Substitutions in an antibody Fv against a TonB-dependent receptor plug domain

The starting design is an antibody Fv modelled against the TonB-dependent receptor plug domain-containing protein of Arsenicibacter rosenii. Its heavy chain surrounds a short helix and reaches neighbouring hydrophobic side chains, while its light chain lies along the edge of a strand.

Target: MPAYLMVVDGKVMTMDEVKKNKAIDPNTIERVDVRKNEPALVLAYGPEAANGVVFVTLKKTAVVKKDPGK

Starting design: VH: EVQLVESGGGLVQPGGSLRLSCAASGFTLSDYDIHWVRQAPGKGLEWVAKIYTGGGSTYYADSVKGRFTISADTSKNTAYLQMNSLRAEDTAVYYCSRLDFINGIFILKYWGQGTLVTVSS VL: DIQMTQSPSSLSASVGDRVTITCRASQDIGYGLAWYQQKPGKAPKLLIYSADDLQSGVPSRFSGSRSGTDFTLTISSLQPEDFATYYCQQQSSPYPYTFGQGTKVEIK

H: and L: mark the antibody's heavy and light chains, each numbered sequentially, and target residues have no prefix. Every structure, and every verdict on binding, comes from computation rather than measurement.

Trial 1. Problem: In CDR-L1, L:Y31 pairs its backbone with V34, rests against V34 and K36, and hydrogen-bonds to N37. What does L:Y31L do? Solution: Predicted affinity is lower, so the starting design stays. The variant cannot be placed reliably, but leucine may be a poor substitute for a broad ring along this strand.

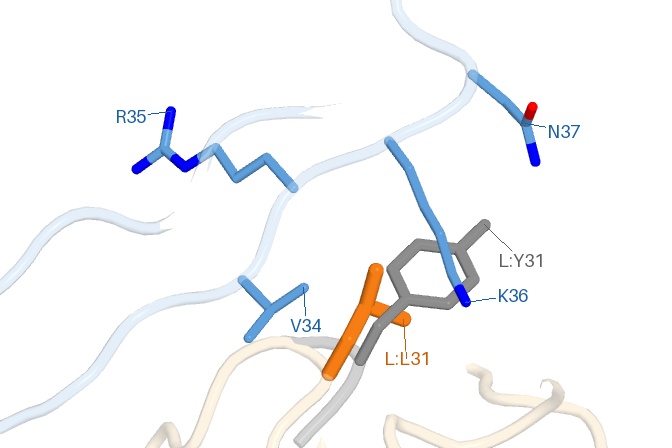
L:Y31L near V34, R35, K36 and N37, with the old side chain gray, the new one orange and target residues blue. The close-ups each come from a single predicted structure, whose polar contacts are dashed; a bond that most other predictions lack is treated as absent in the text.

Trial 2. Problem: H:S57 in CDR-H2 touches N27 and hydrogen-bonds to it. How does H:S57H fare? Solution: The variant is expected to be a weaker binder and is dropped. Its position is uncertain, though a rigid imidazole may fit awkwardly beside N27.

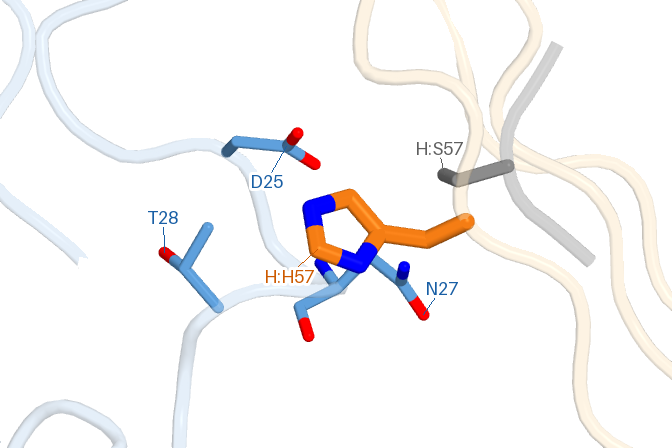
H:S57H laid onto the earlier design's pose, near D25, N27 and T28.

Trial 3. Problem: L:I29 in CDR-L1 only grazes R31. What follows from L:I29P? Solution: It is predicted to diminish binding and is not kept. No dependable pose emerges. Proline restricts the backbone and may distort the loop that carries L:Y31.

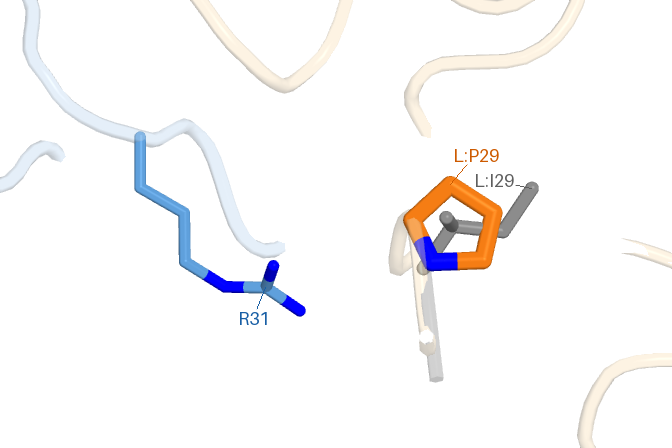
L:I29P laid onto the earlier design's pose, beside R31.

Trial 4. Problem: L:Y31 contacts V34, K36 and N37, while L:S93 in CDR-L3 brushes E30. What happens with L:Y31F and L:S93N? Solution: Predicted binding is weaker, and the starting design remains. Phenylalanine lacks the hydroxyl that could bond to N37, but with the pose unresolved, either substitution might be responsible.

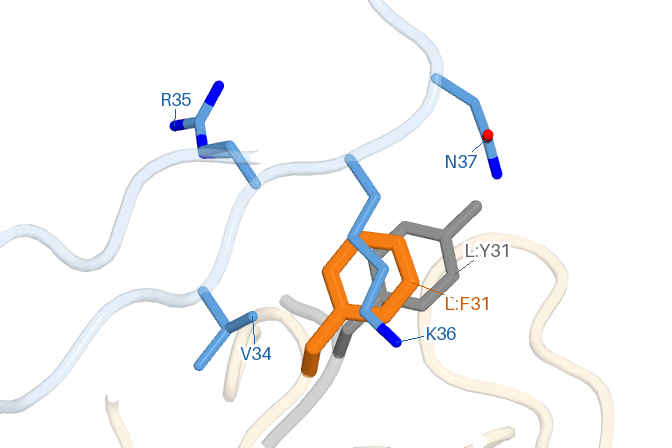
L:Y31F laid onto the earlier design's pose, near V34, R35, K36 and N37.

Trial 5. Problem: H:Y59 in CDR-H2 just reaches N27, and L:Q91 in CDR-L3 just reaches V32. What do H:Y59R and L:Q91D do? Solution: They are predicted to boost binding, giving the best design so far. H:R59 hydrogen-bonds to the backbone and side chain of N27 and lies against K59 despite their like charges. L:D91 stays marginal, H:K50 loses its bond to N27, and H:I105 leaves V54. Arginine's reach and hydrogen-bond donors plausibly help, although neither substitution is tested alone.

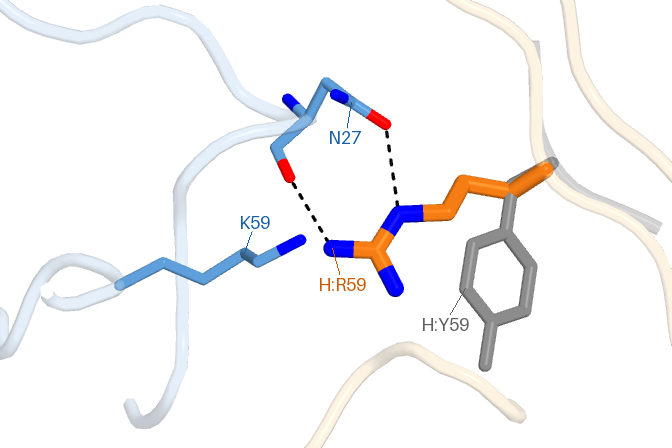
H:Y59R with N27 and K59.

Trial 6. Problem: H:N103 in CDR-H3 lightly touches P2, Y4, M15 and V54. What is the effect of H:N103T? Solution: Predicted affinity is much lower than for the best design so far, and threonine is discarded. There is no trustworthy pose, and such faint contacts do not explain the loss. Asparagine may support a loop shape that branched threonine disfavors.

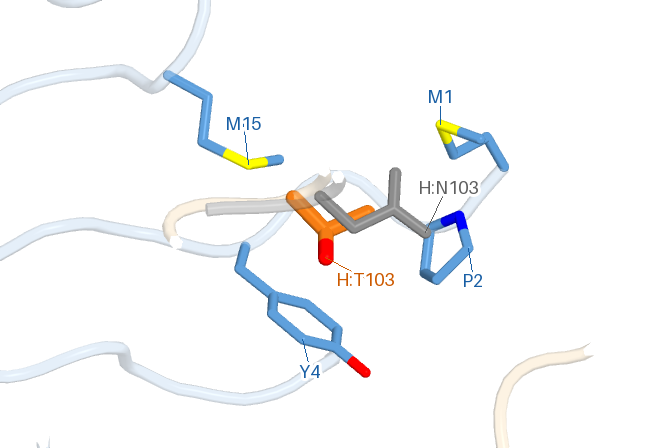
H:N103T near M1, P2, Y4 and M15.

Trial 7. Problem: H:G104 in CDR-H3 skims M6, M15 and V54, while L:Y31 pairs with the V34 backbone and leans on V34 and K36. How do H:G104E and L:Y31F fare? Solution: Predicted binding is weaker, so neither is kept. L:F31 preserves those contacts and adds R35, but H:E104 only grazes M1. H:F101 loses M15 and K19, and H:F106 loses I24, despite gains by H:K50 and H:I105. A charge near hydrophobic residues may displace CDR-H3, though the missing hydroxyl could also matter.

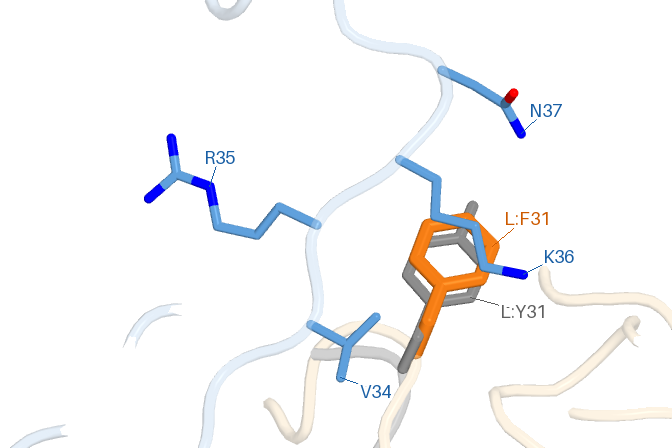
L:Y31F with V34, R35, K36 and N37.

Trial 8. Problem: L:D53 in CDR-L2 forms a salt bridge with K36 and a hydrogen bond with Y4, while L:S93 brushes E30. What comes of L:D53Q and L:S93G? Solution: The variant is expected to be a much weaker binder and is set aside. Its placement is uncertain. Neutral glutamine cannot form the salt bridge, and glycine may loosen CDR-L3.

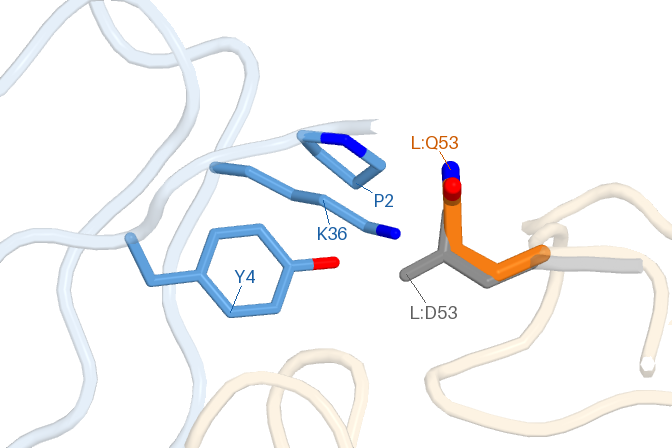
L:D53Q near P2, Y4 and K36.

Trial 9. Problem: In CDR-H3, H:L99 rests on P26, and H:N103 skims P2, Y4, M15 and V54. What do H:L99V and H:N103S do? Solution: They are predicted to diminish binding sharply and are dropped. No reliable pose is found. Valine may fall short of P26, and serine may, like threonine, alter the loop.

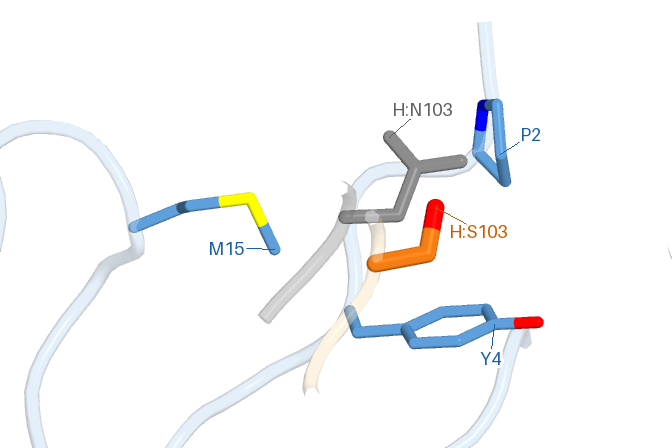
H:N103S laid onto the earlier design's pose, near P2, Y4 and M15.

Trial 10. Problem: H:D33 in CDR-H1 sits against P26, and L:S50 in CDR-L2 makes a backbone hydrogen bond with K36. What about H:D33N with L:S50T? Solution: Predicted affinity is higher, and both join the best design so far. L:T50 keeps that bond, bonds further to K36 and meets V34, which suits its added methyl group. H:N33 only grazes P26 but removes a negative charge that lay near D25 in the starting design. H:K50 regains N27, and H:N103 touches M1. Either substitution could supply the gain.

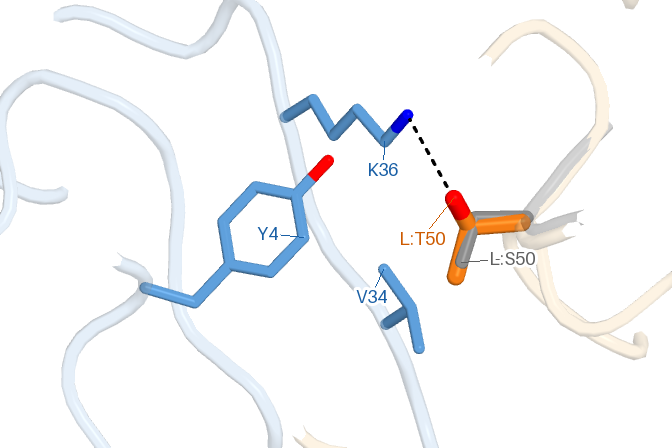
L:S50T with Y4, V34 and K36.

Trial 11. Problem: H:S57 now simply rests against N27. How does H:S57R fare? Solution: This variant is expected to be a stronger binder and becomes the best design so far. H:R57 keeps the N27 contact and forms a salt bridge with D25, while H:K50 eases away from N27 and H:N103 from M1. Arginine probably offers the reach and dependable positive charge that serine and histidine lack.

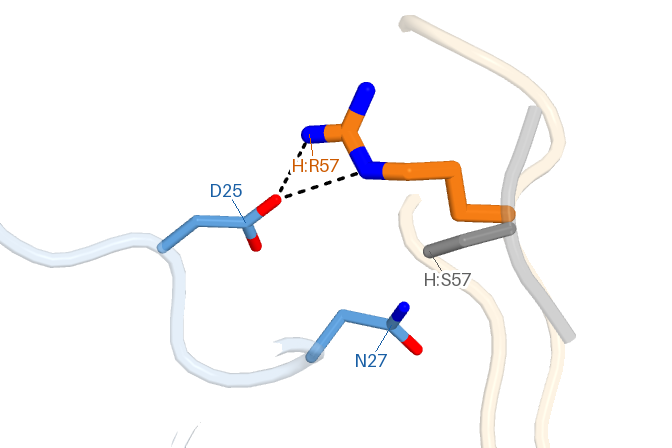
H:S57R with D25 and N27.

Trial 12. Problem: L:G30 in CDR-L1 makes only slight contact with D33 and V34. What does L:G30Y do? Solution: Predicted binding is stronger, and the tyrosine is carried forward. Its ring lies against D33 and R35, probably covering strand surface that glycine leaves bare. Elsewhere, H:F101 gains contact with M6 and V18, and H:R59 with K59.

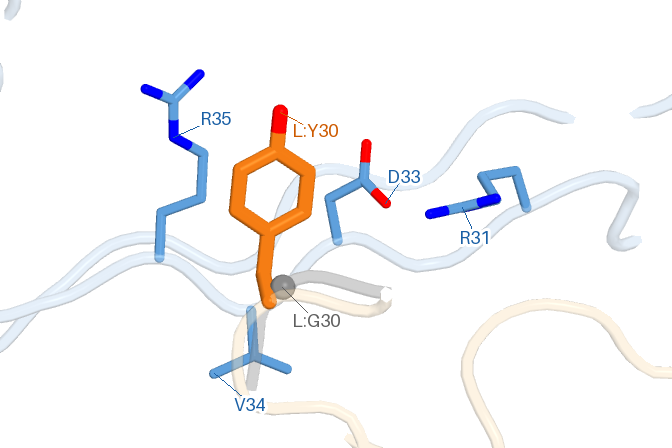
L:G30Y with R31, D33, V34 and R35.

Trial 13. Problem: In CDR-H3, H:N103 now rests on Y4, and H:F106 covers I24, P26 and I29. What follows from H:N103D and H:F106I? Solution: Predicted affinity is far lower, so both are dropped. H:D103 merely brushes M1, and H:I106 keeps I29 but trades I24 and P26 for V32. New contacts elsewhere, including a salt bridge from H:D31 to K22, do not compensate. The added charge, the lost ring or both may unsettle the loop.

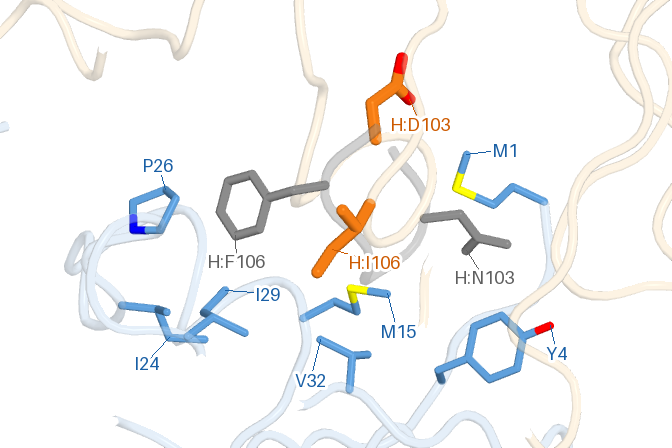
H:N103D and H:F106I with M1, Y4, M15, I24, P26, I29 and V32.

Trial 14. Problem: H:K50 in CDR-H2 hydrogen-bonds to N27, and H:L99 touches P26. What happens with H:K50Q and H:L99F? Solution: The pair is predicted to diminish binding greatly and is not kept. Both new residues retain those contacts, and H:Y52 gains D25 and P26, so the contacts leave the result unexplained. Lost positive charge or crowding by the ring might contribute.

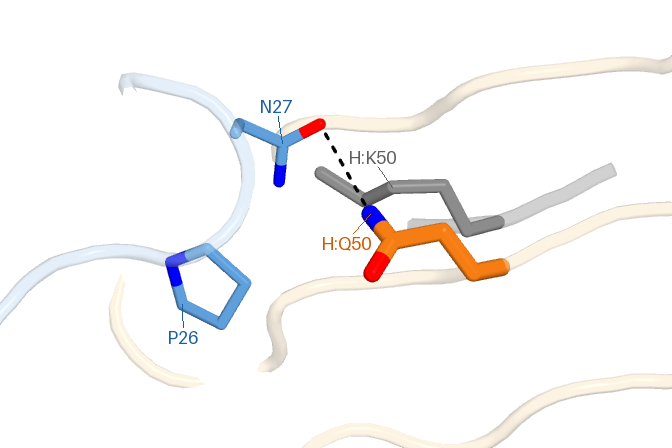
H:K50Q with P26 and N27.

Trial 15. Problem: H:R57 forms a salt bridge with D25 and touches N27, while H:F106 covers I24, P26 and I29. How do H:R57S and H:F106L fare? Solution: Predicted binding is much weaker, and the best design so far stands. H:S57 keeps N27 but loses the salt bridge, and H:L106 retains only P26. H:R59 also loses its bond to the N27 backbone. Scattered gains elsewhere apparently cannot offset the lost charge pairing and thinner hydrophobic cover.

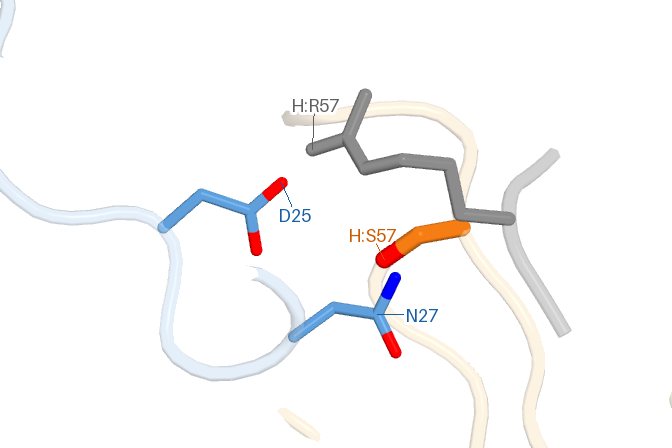
H:R57S with D25 and N27.

Trial 16. Problem: From the same design, with H:R57 against D25 and N27 and H:F106 over I24, P26 and I29, what do H:R57S and H:F106Y do? Solution: Predicted affinity is essentially unchanged, and the pair is not adopted. H:S57 just brushes N27, while H:Y106 keeps phenylalanine's contacts and hydrogen-bonds to the I24 backbone, perhaps offsetting the lost salt bridge. This variant differs from the previous one only at H:106, so the predictions clearly prefer tyrosine to leucine there.

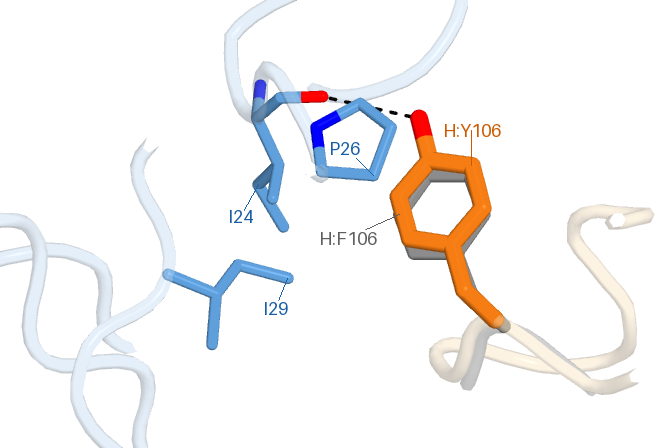
H:F106Y with I24, P26 and I29.

Trial 17. Problem: H:F101 in CDR-H3 nestles against M6, M15, V18 and K19, and L:Y30 lies on D33 and R35. What comes of H:F101Y and L:Y30W? Solution: The variant is expected to be a far weaker binder and is discarded. L:W30 keeps the same partners, while H:Y101 holds M6 and V18 but exchanges M15 and K19 for A23. A hydroxyl may suit this largely hydrophobic patch poorly, though tryptophan's bulk could also be costly.

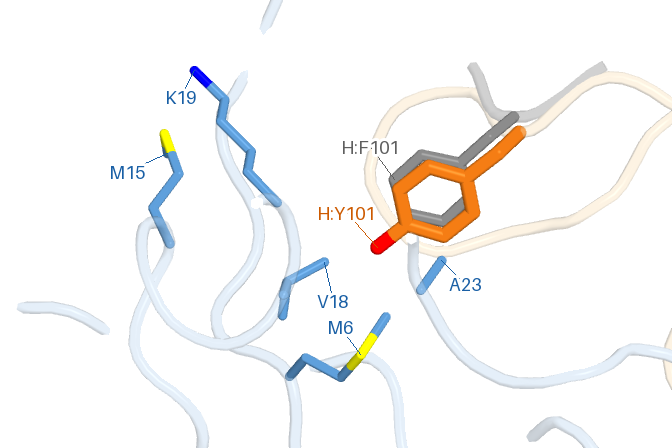
H:F101Y with M6, M15, V18, K19 and A23.

The best design overall comes from trial 12 and carries H:D33N, H:S57R, H:Y59R, L:G30Y, L:S50T and L:Q91D. Its modelled interface is confident, and its predicted binding is much stronger than the starting design's.

Final design: VH: EVQLVESGGGLVQPGGSLRLSCAASGFTLSDYNIHWVRQAPGKGLEWVAKIYTGGGRTRYADSVKGRFTISADTSKNTAYLQMNSLRAEDTAVYYCSRLDFINGIFILKYWGQGTLVTVSS VL: DIQMTQSPSSLSASVGDRVTITCRASQDIYYGLAWYQQKPGKAPKLLIYTADDLQSGVPSRFSGSRSGTDFTLTISSLQPEDFATYYCQQDSSPYPYTFGQGTKVEIK

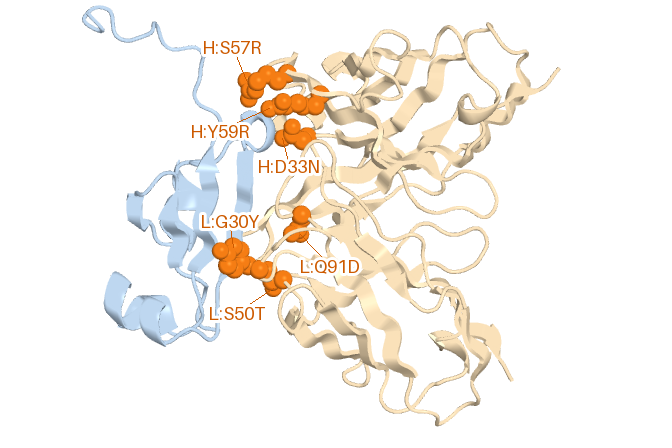
The whole final complex, with the target pale blue, the binder pale orange and side chains that differ from the start as orange spheres.

Around D25 and N27, the predictions favor long, positive hydrogen-bond donors at H:57, H:59 and H:50, with neutral asparagine nearby at H:33. On the hydrophobic surface, they favor H:F101 against M6, M15, V18 and K19, H:L99 against P26, and an aromatic ring at H:106 over I24, P26 and I29. Along the strand, they favor tyrosines at L:30 and L:31, backbone pairing from L:Y31 to V34 and L:S92 to V32, and L:T50 with acidic L:D52 and L:D53 around K36.

The predictions argue against replacing H:N103, aliphatic residues at L:31 or H:106, histidine at H:57 and proline at L:29. They also suggest avoiding charge at H:104, a hydroxyl at H:101 and a neutral L:53, though these lessons, like the preferences at H:33, H:50, H:59, H:99 and L:50, rest on paired substitutions and are less certain.